The target is the regulatory protein RecX from Anaerobiospirillum thomasii.

Target sequence: MIYKGSKEKINDDSAAFNAALRLLTRREYSKSELLKKLTQRYSLVSAKNALSRCIDSGYQSDTRYADMLSRHYYACHYGPLKLVYAARLKGIGKELLQDFIDSHNWQSMAFEALVKKYGESEFDYQMRLKALSFLQRRGFLKDQCIGALNEYMNLPK

Starting minibinder sequence: MTVKEFMQSPEEWPAKVLVGALLEELGVKFKSEDDRVRTVEKVLERAAKKGVEFEELMKDPKKYLNQ

Modelled complex:
């Protein structure tokens, strides 16, 4: 048995912590993303110790990360299914998103997505089908898609 | 839960969204929205016929693009 080991990984808790602080100064990171970033240069032990220290001190928060991610996806006219998917890639469970999802008007964002994509265009039936597919791809729930599309098609022209 | 069970439940719409999102992440290109819809449905149908668990499908949905 031989473990190859991590080549050139730095075993230095203070250096890893300082690196983590520099990253967090620029933006929020999820716990999973920050750990992944630190283990690019630091031993797993040093990266975990640095991460733990950042969490304990409040410098890192999955709750703040989830809120930032939710606001970003909502502002970009994505639906809740896409938000949940994107968050999972960052190690964020749906439970940290649920309050945001429940308290926001996703049909309104689906409507805004239609306006941005199609402007004030008149819609025939074929365009309605394409628009439904578009909203589905952006991750809106079915009722949100239908509601937004009905609103959009009833706009004064 | 198997893919077939997902497709026979209210989770069908979310399943379509997730599979489509993952195919895009994996680099699959679609010619149109209609192409995306048909491709996702085909992937789900093939996985359902094989009795695959949804979690297994989500590990590599691309393998159901070509039989």

Every structure and change in binding described here is computed, not measured.

Does E24D+R36H+V37I weaken the interaction, given that the binder's E24 forms a salt bridge with the target's R137, R36 lies against that same arginine, and V37 grazes the target's S133 and Q136?

No, the predicted interaction tightens, and this variant becomes the parent, the best design so far and the basis for the next trial. D24 keeps the bridge, H36 hydrogen-bonds to R137, I37 still only grazes, and the binder's E33 gains contact with the target's F134. Removing repulsion between the arginines probably helps, though no substitution is tested alone.

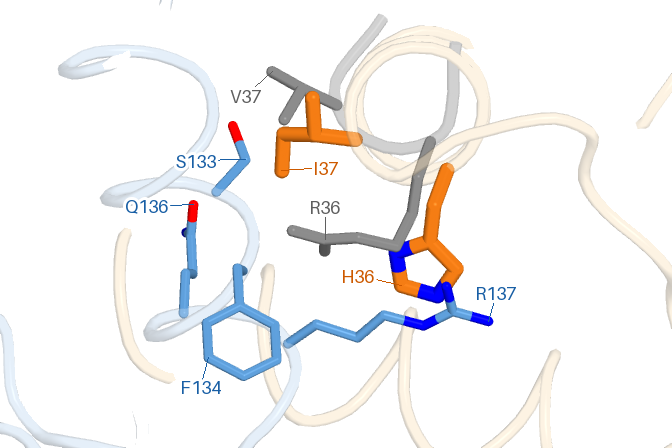
R36H and V37I near the target's S133, F134, Q136 and R137, with old side chains gray, new ones orange and target residues blue. The close-ups each come from a single predicted structure, whose polar contacts are dashed; the text follows the consensus of the predictions, so the two can differ.

Which way does L22V+D24I shift affinity, when L22 rests on the target's Y85 and D24 pairs with its R137?

Sharply downward in the prediction, with no reliable bound structure. Isoleucine cannot form the salt bridge, a plausible cost.

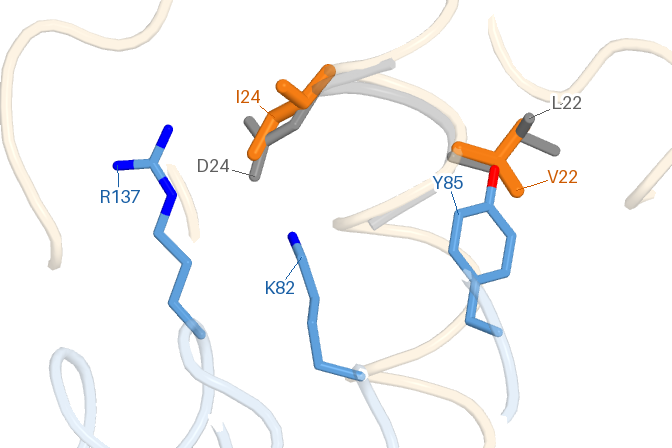
D24I and L22V on the parent's pose, near target K82, Y85 and R137.

Would A21N+D24K+I37V disrupt binding, with A21 against the target's K82 and Y85, D24 bridging to R137, and I37 skimming S133 and Q136?

Yes, modelled binding suffers badly, and no convincing complex emerges. Lysine likely turns attraction to R137 into repulsion.

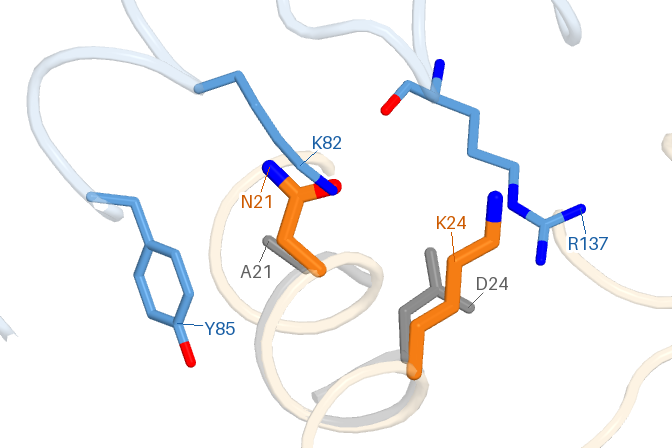
A21N and D24K on the parent's pose, near target K82, Y85 and R137.

Does A21P+E33L loosen the complex, where A21 meets the target's K82 and Y85, and E33 touches S133 and F134 while pairing with R137?

Yes, it is predicted to weaken greatly, leaving the binder's placement uncertain. Proline may distort the second helix, and leucine gives up a favorable charge.

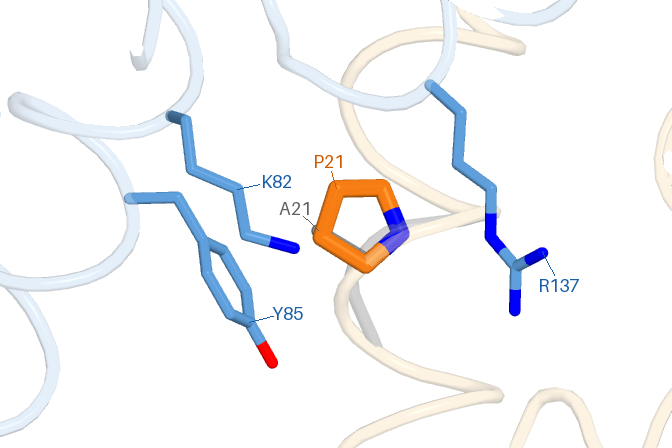
A21P on the parent's pose, near target K82, Y85 and R137.

In which direction does D34E+I37F move affinity, given that D34 only brushes the target's K130 and S133, and I37 its S133 and Q136?

Upward; predicted affinity rises greatly, and this becomes the parent. E34 packs against the target's L129 and K130, F37 against L129, S133 and Q136, and the binder's V17 now reaches G139. The larger side chains probably fill space left open beside the third helix, though their shares cannot be separated.

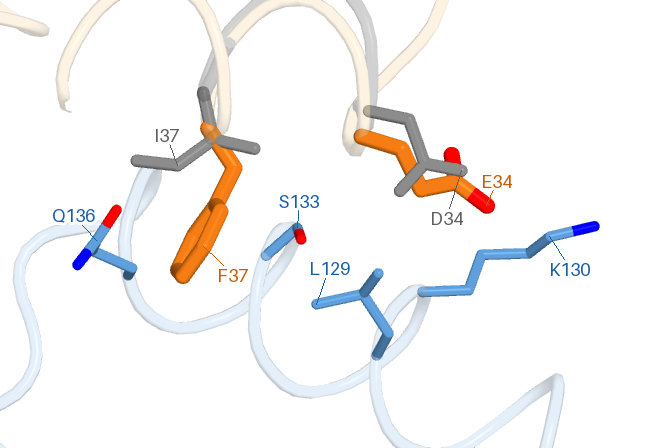
I37F and D34E with target L129, K130, S133 and Q136.

Would W13R+A21H disturb binding, when W13 nestles among the target's L132, Q136, L141, K142 and C145 and hydrogen-bonds to the F140 backbone, while A21 touches Y85?

Yes, severely; the prediction yields no trustworthy complex. Arginine is likely a poor replacement for a broad ring in this partly hydrophobic pocket.

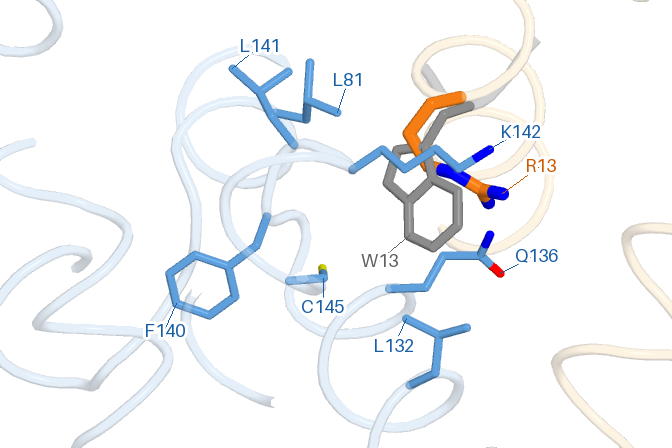
W13R on the parent's pose, with target residues including L132, Q136, F140 and L141.

Does W13R+H36A+F37I weaken the interaction, with W13 in that pocket, H36 against the target's R137, and F37 on L129, S133 and Q136?

Yes, the computed interaction is far weaker, with no dependable placement. Each substitution removes a ring from the interface, so lost packing is a likely cause.

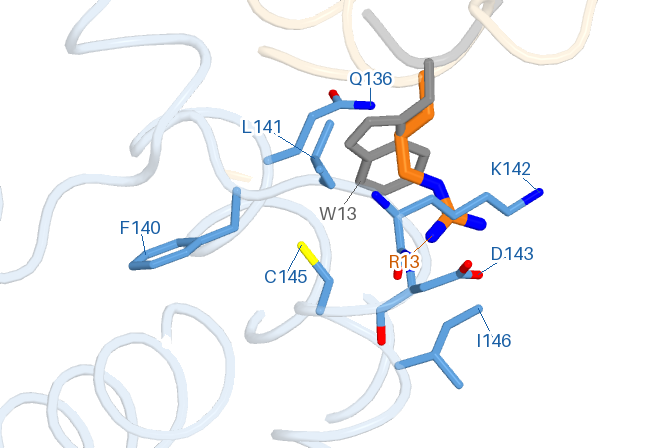
W13R on the parent's pose, with target residues including F140, L141, K142 and C145.

Where does V17M+E33Q send affinity, given that V17 contacts the target's L81, Q136 and G139, and E33 its S133, F134 and R137?

Steeply downward in the model, and the binding arrangement becomes uncertain. Methionine may crowd a snug site, while glutamine lacks the charge to pair with R137.

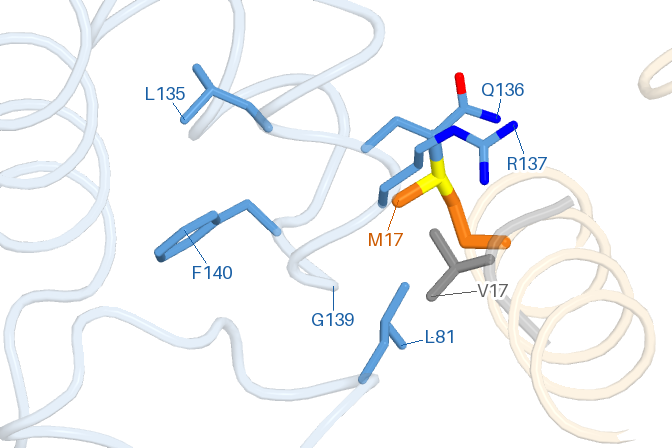
V17M with target residues including L81, Q136 and G139.

Would A21E+L22R+E34Y disrupt binding, when A21 and L22 both rest on the target's Y85, and E34 on L129 and K130?

No, predicted binding looks about the same, and the parent stays. E21 keeps the Y85 contact and forms a salt bridge with the target's K82, and the binder's E25 hydrogen-bonds to Y85. However, R22 only skims Y85, Y34 retains just L129, and V17 loses Q136 and G139. Gains and losses may cancel.

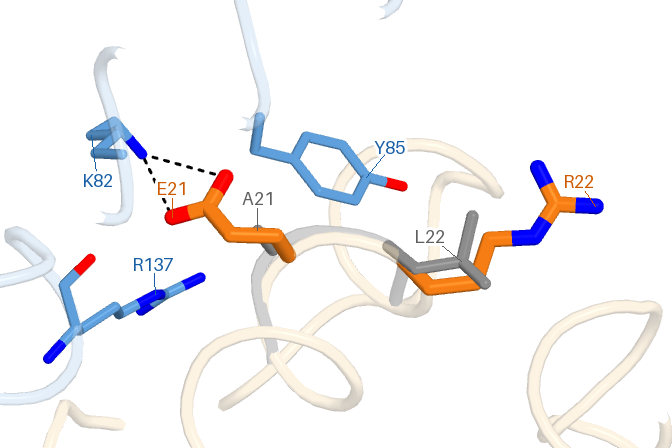
A21E and L22R near target K82, Y85 and R137.

Does K16Y+E34D+F37V loosen the interaction, where K16 grazes the target's Q136, E34 lies on L129 and K130, and F37 on L129, S133 and Q136?

Yes, it is expected to weaken markedly, and no credible complex is found. Returning positions 34 and 37 to their smaller starting residues probably undoes their packing, though tyrosine may also contribute.

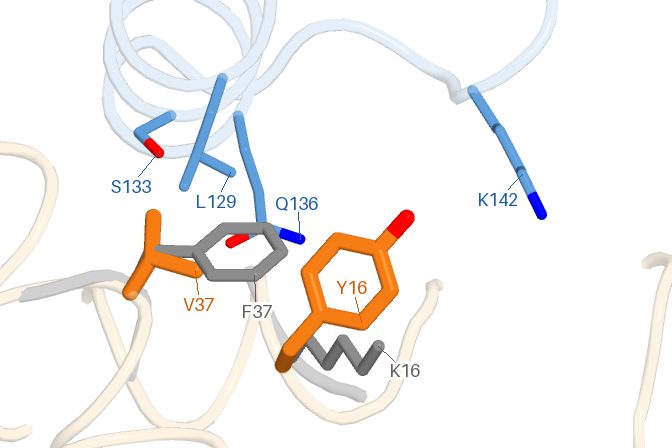
K16Y and F37V on the parent's pose, near target L129, S133, Q136 and K142.

Which way does K16Y+F37L push affinity, with K16 at the edge of the target's Q136 and F37 covering L129, S133 and Q136?

Far downward in the prediction, without a settled bound structure. Leucine may not replace the ring's flat surface, but K16Y again accompanies the change and could be responsible.

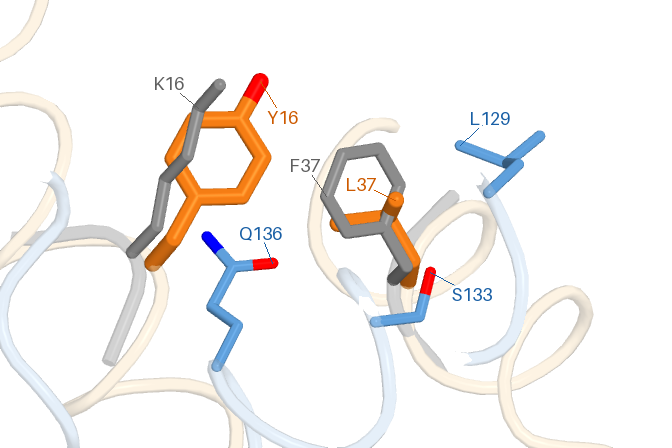
F37L and K16Y near target L129, S133 and Q136.

Would E25Y+H36Q upset binding, given that E25 lightly touches the target's Y85 and L89, and H36 leans on R137?

Yes, computed binding falls heavily, and the binder has no reliable placement. Glutamine may pack against arginine less well than histidine does, but these modest contacts do not readily explain so large a loss.

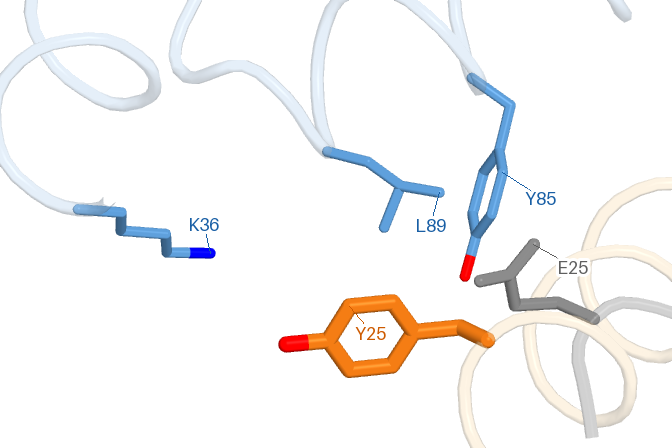
E25Y near the target's K36, Y85 and L89.

Does V17G+D24E+E34P weaken the interaction, when V17 sits on the target's L81, Q136 and G139, D24 pairs with R137, and E34 meets L129 and K130?

Yes, greatly; the model finds no convincing complex. Glycine and proline both remove packing and tend to destabilize helices. They are likelier causes than E24, which bridges to R137 in the starting design.

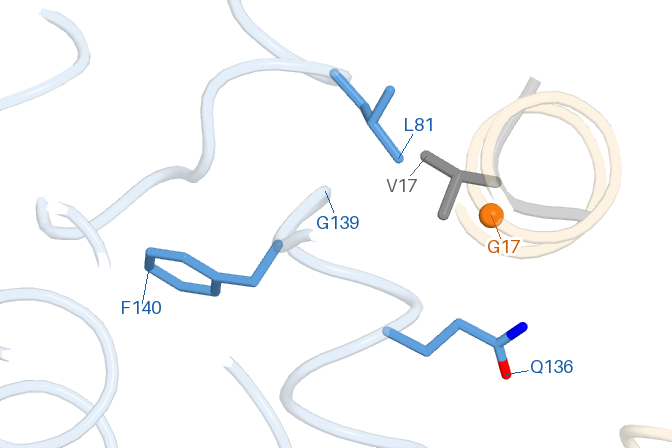
V17G with target L81, Q136, G139 and F140.

How does L22I+E33S+F37P shift affinity, with L22 on the target's Y85, E33 on S133, F134 and R137, and F37 on L129, S133 and Q136?

Downward; predicted affinity drops a long way. I22 keeps Y85, but S33 makes no lasting contact, P37 only brushes S133, and V17 loses G139. A new salt bridge from the binder's E34 to the target's K130 apparently cannot make up for the third helix's lost contacts.

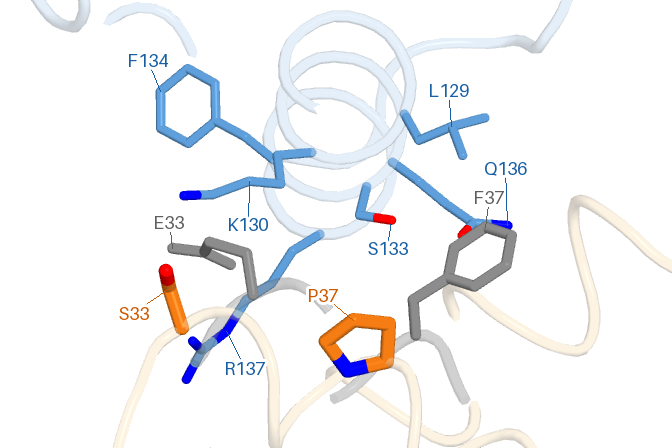
E33S and F37P with target residues including L129, S133, F134 and R137.

Would V17A+L22V disrupt binding, where V17 touches the target's L81, Q136 and G139, and L22 its Y85?

Yes, predicted binding is much poorer, with no dependable bound arrangement. Both side chains shrink, probably leaving gaps along the second helix.

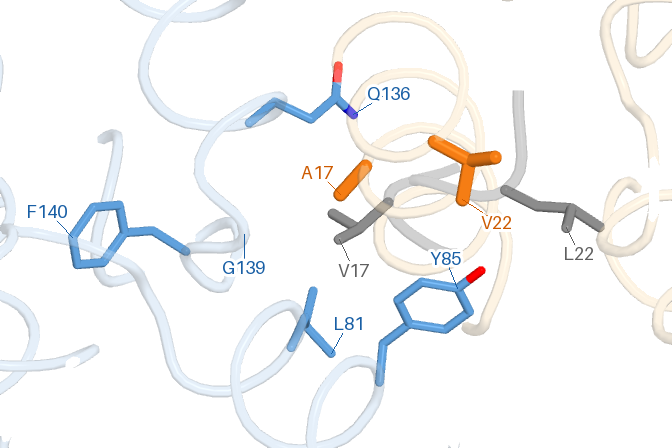
V17A and L22V with target residues including L81, Y85, Q136 and G139.

Does A21G+H36Y slacken the interaction, given that A21 lies against the target's Y85 and H36 against R137?

Yes, the modelled interaction is much weaker. Y36 still packs against R137, but G21 hardly reaches Y85, and the binder's E33 loses S133. Glycine may loosen the helix, or tyrosine may displace its neighbors; the contact changes alone seem small for the effect.

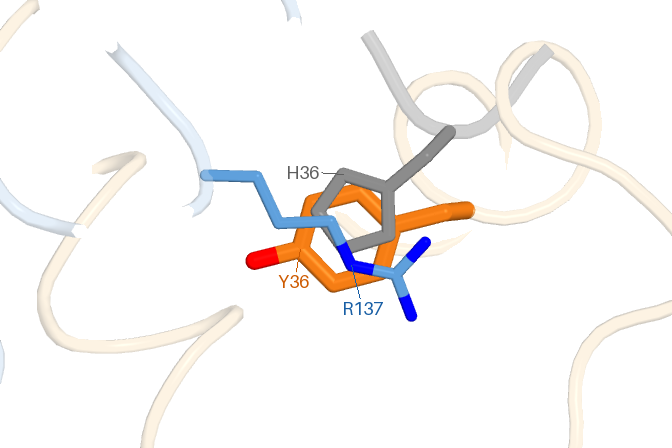
H36Y beside the target's R137.

In which direction does L22P+H36F take affinity, when L22 contacts the target's Y85 and H36 its R137?

Sharply downward in the prediction, with the placement left in doubt. Proline likely disturbs the second helix, and phenylalanine lacks histidine's polar groups.

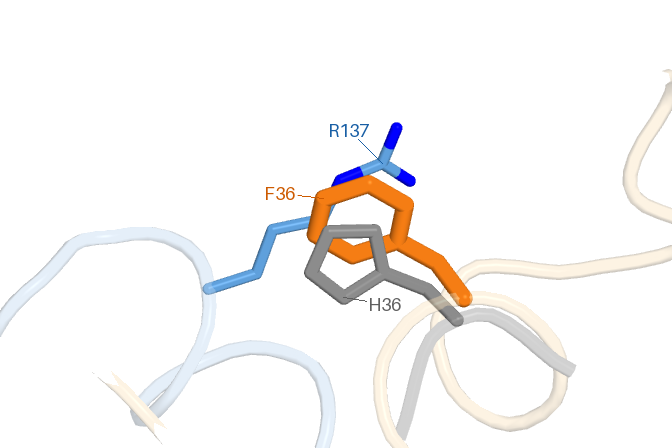
H36F on the parent's pose, beside the target's R137.

Would A21D+L22I+H36G disturb binding, with A21 and L22 on the target's Y85 and H36 on R137?

Yes, expected binding is far worse. D21 and I22 keep Y85, D21 forms a salt bridge with the target's K82, and the binder's F30 reaches R137. Yet G36 has no stable contact, V17 loses G139, and E34 loses K130. Removing the histidine plausibly costs more than the new bridge supplies.

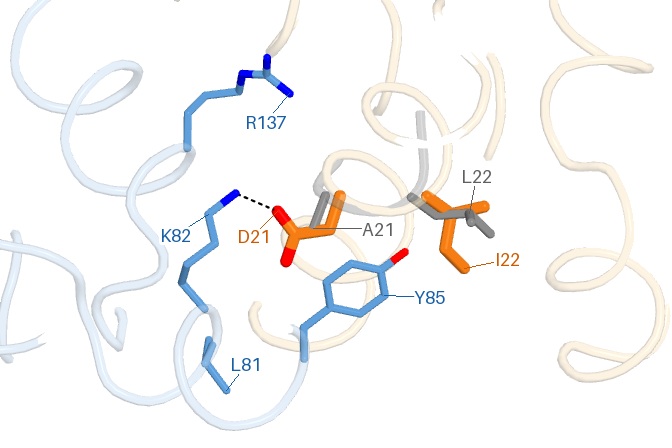
A21D and L22I with target L81, K82, Y85 and R137.

Which design is best overall?

It is the parent produced by D34E+I37F, which differs from the start by E24D+D34E+R36H+V37F. It has a confidently modelled interface and is predicted to bind far better than the starting design.

Final sequence: MTVKEFMQSPEEWPAKVLVGALLDELGVKFKSEEDHFRTVEKVLERAAKKGVEFEELMKDPKKYLNQ

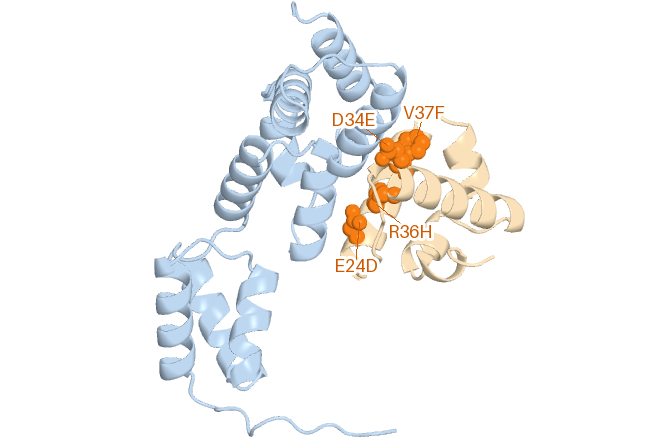
The final complex, with the target pale blue, the binder pale orange and side chains that differ from the start as orange spheres.

What does this target want from a binder?

On the binder's second helix, the predictions favor tryptophan at 13 in the pocket around the target's L132, L141 and C145, with P14 and a medium-sized hydrophobic V17 against the target's L81. The binder's L18, A21 and L22 cover the target's Y85. Glutamate at 21 and arginine at 22 appear tolerated in combination with Y34, but bridging to the target's K82 brings no overall predicted gain in either variant that does so.

Around the target's R137, they favor acidic residues at binder positions 24 and 33, and histidine at 36. Toward the target's L129, K130 and S133, they favor a long side chain at 34, such as glutamate, and phenylalanine at 37.

They disfavor positive charge facing R137, replacing W13, shrinking V17 or F37, and introducing proline or glycine into the contacting helices. Because every trial combines substitutions, each preference for a single position remains an inference.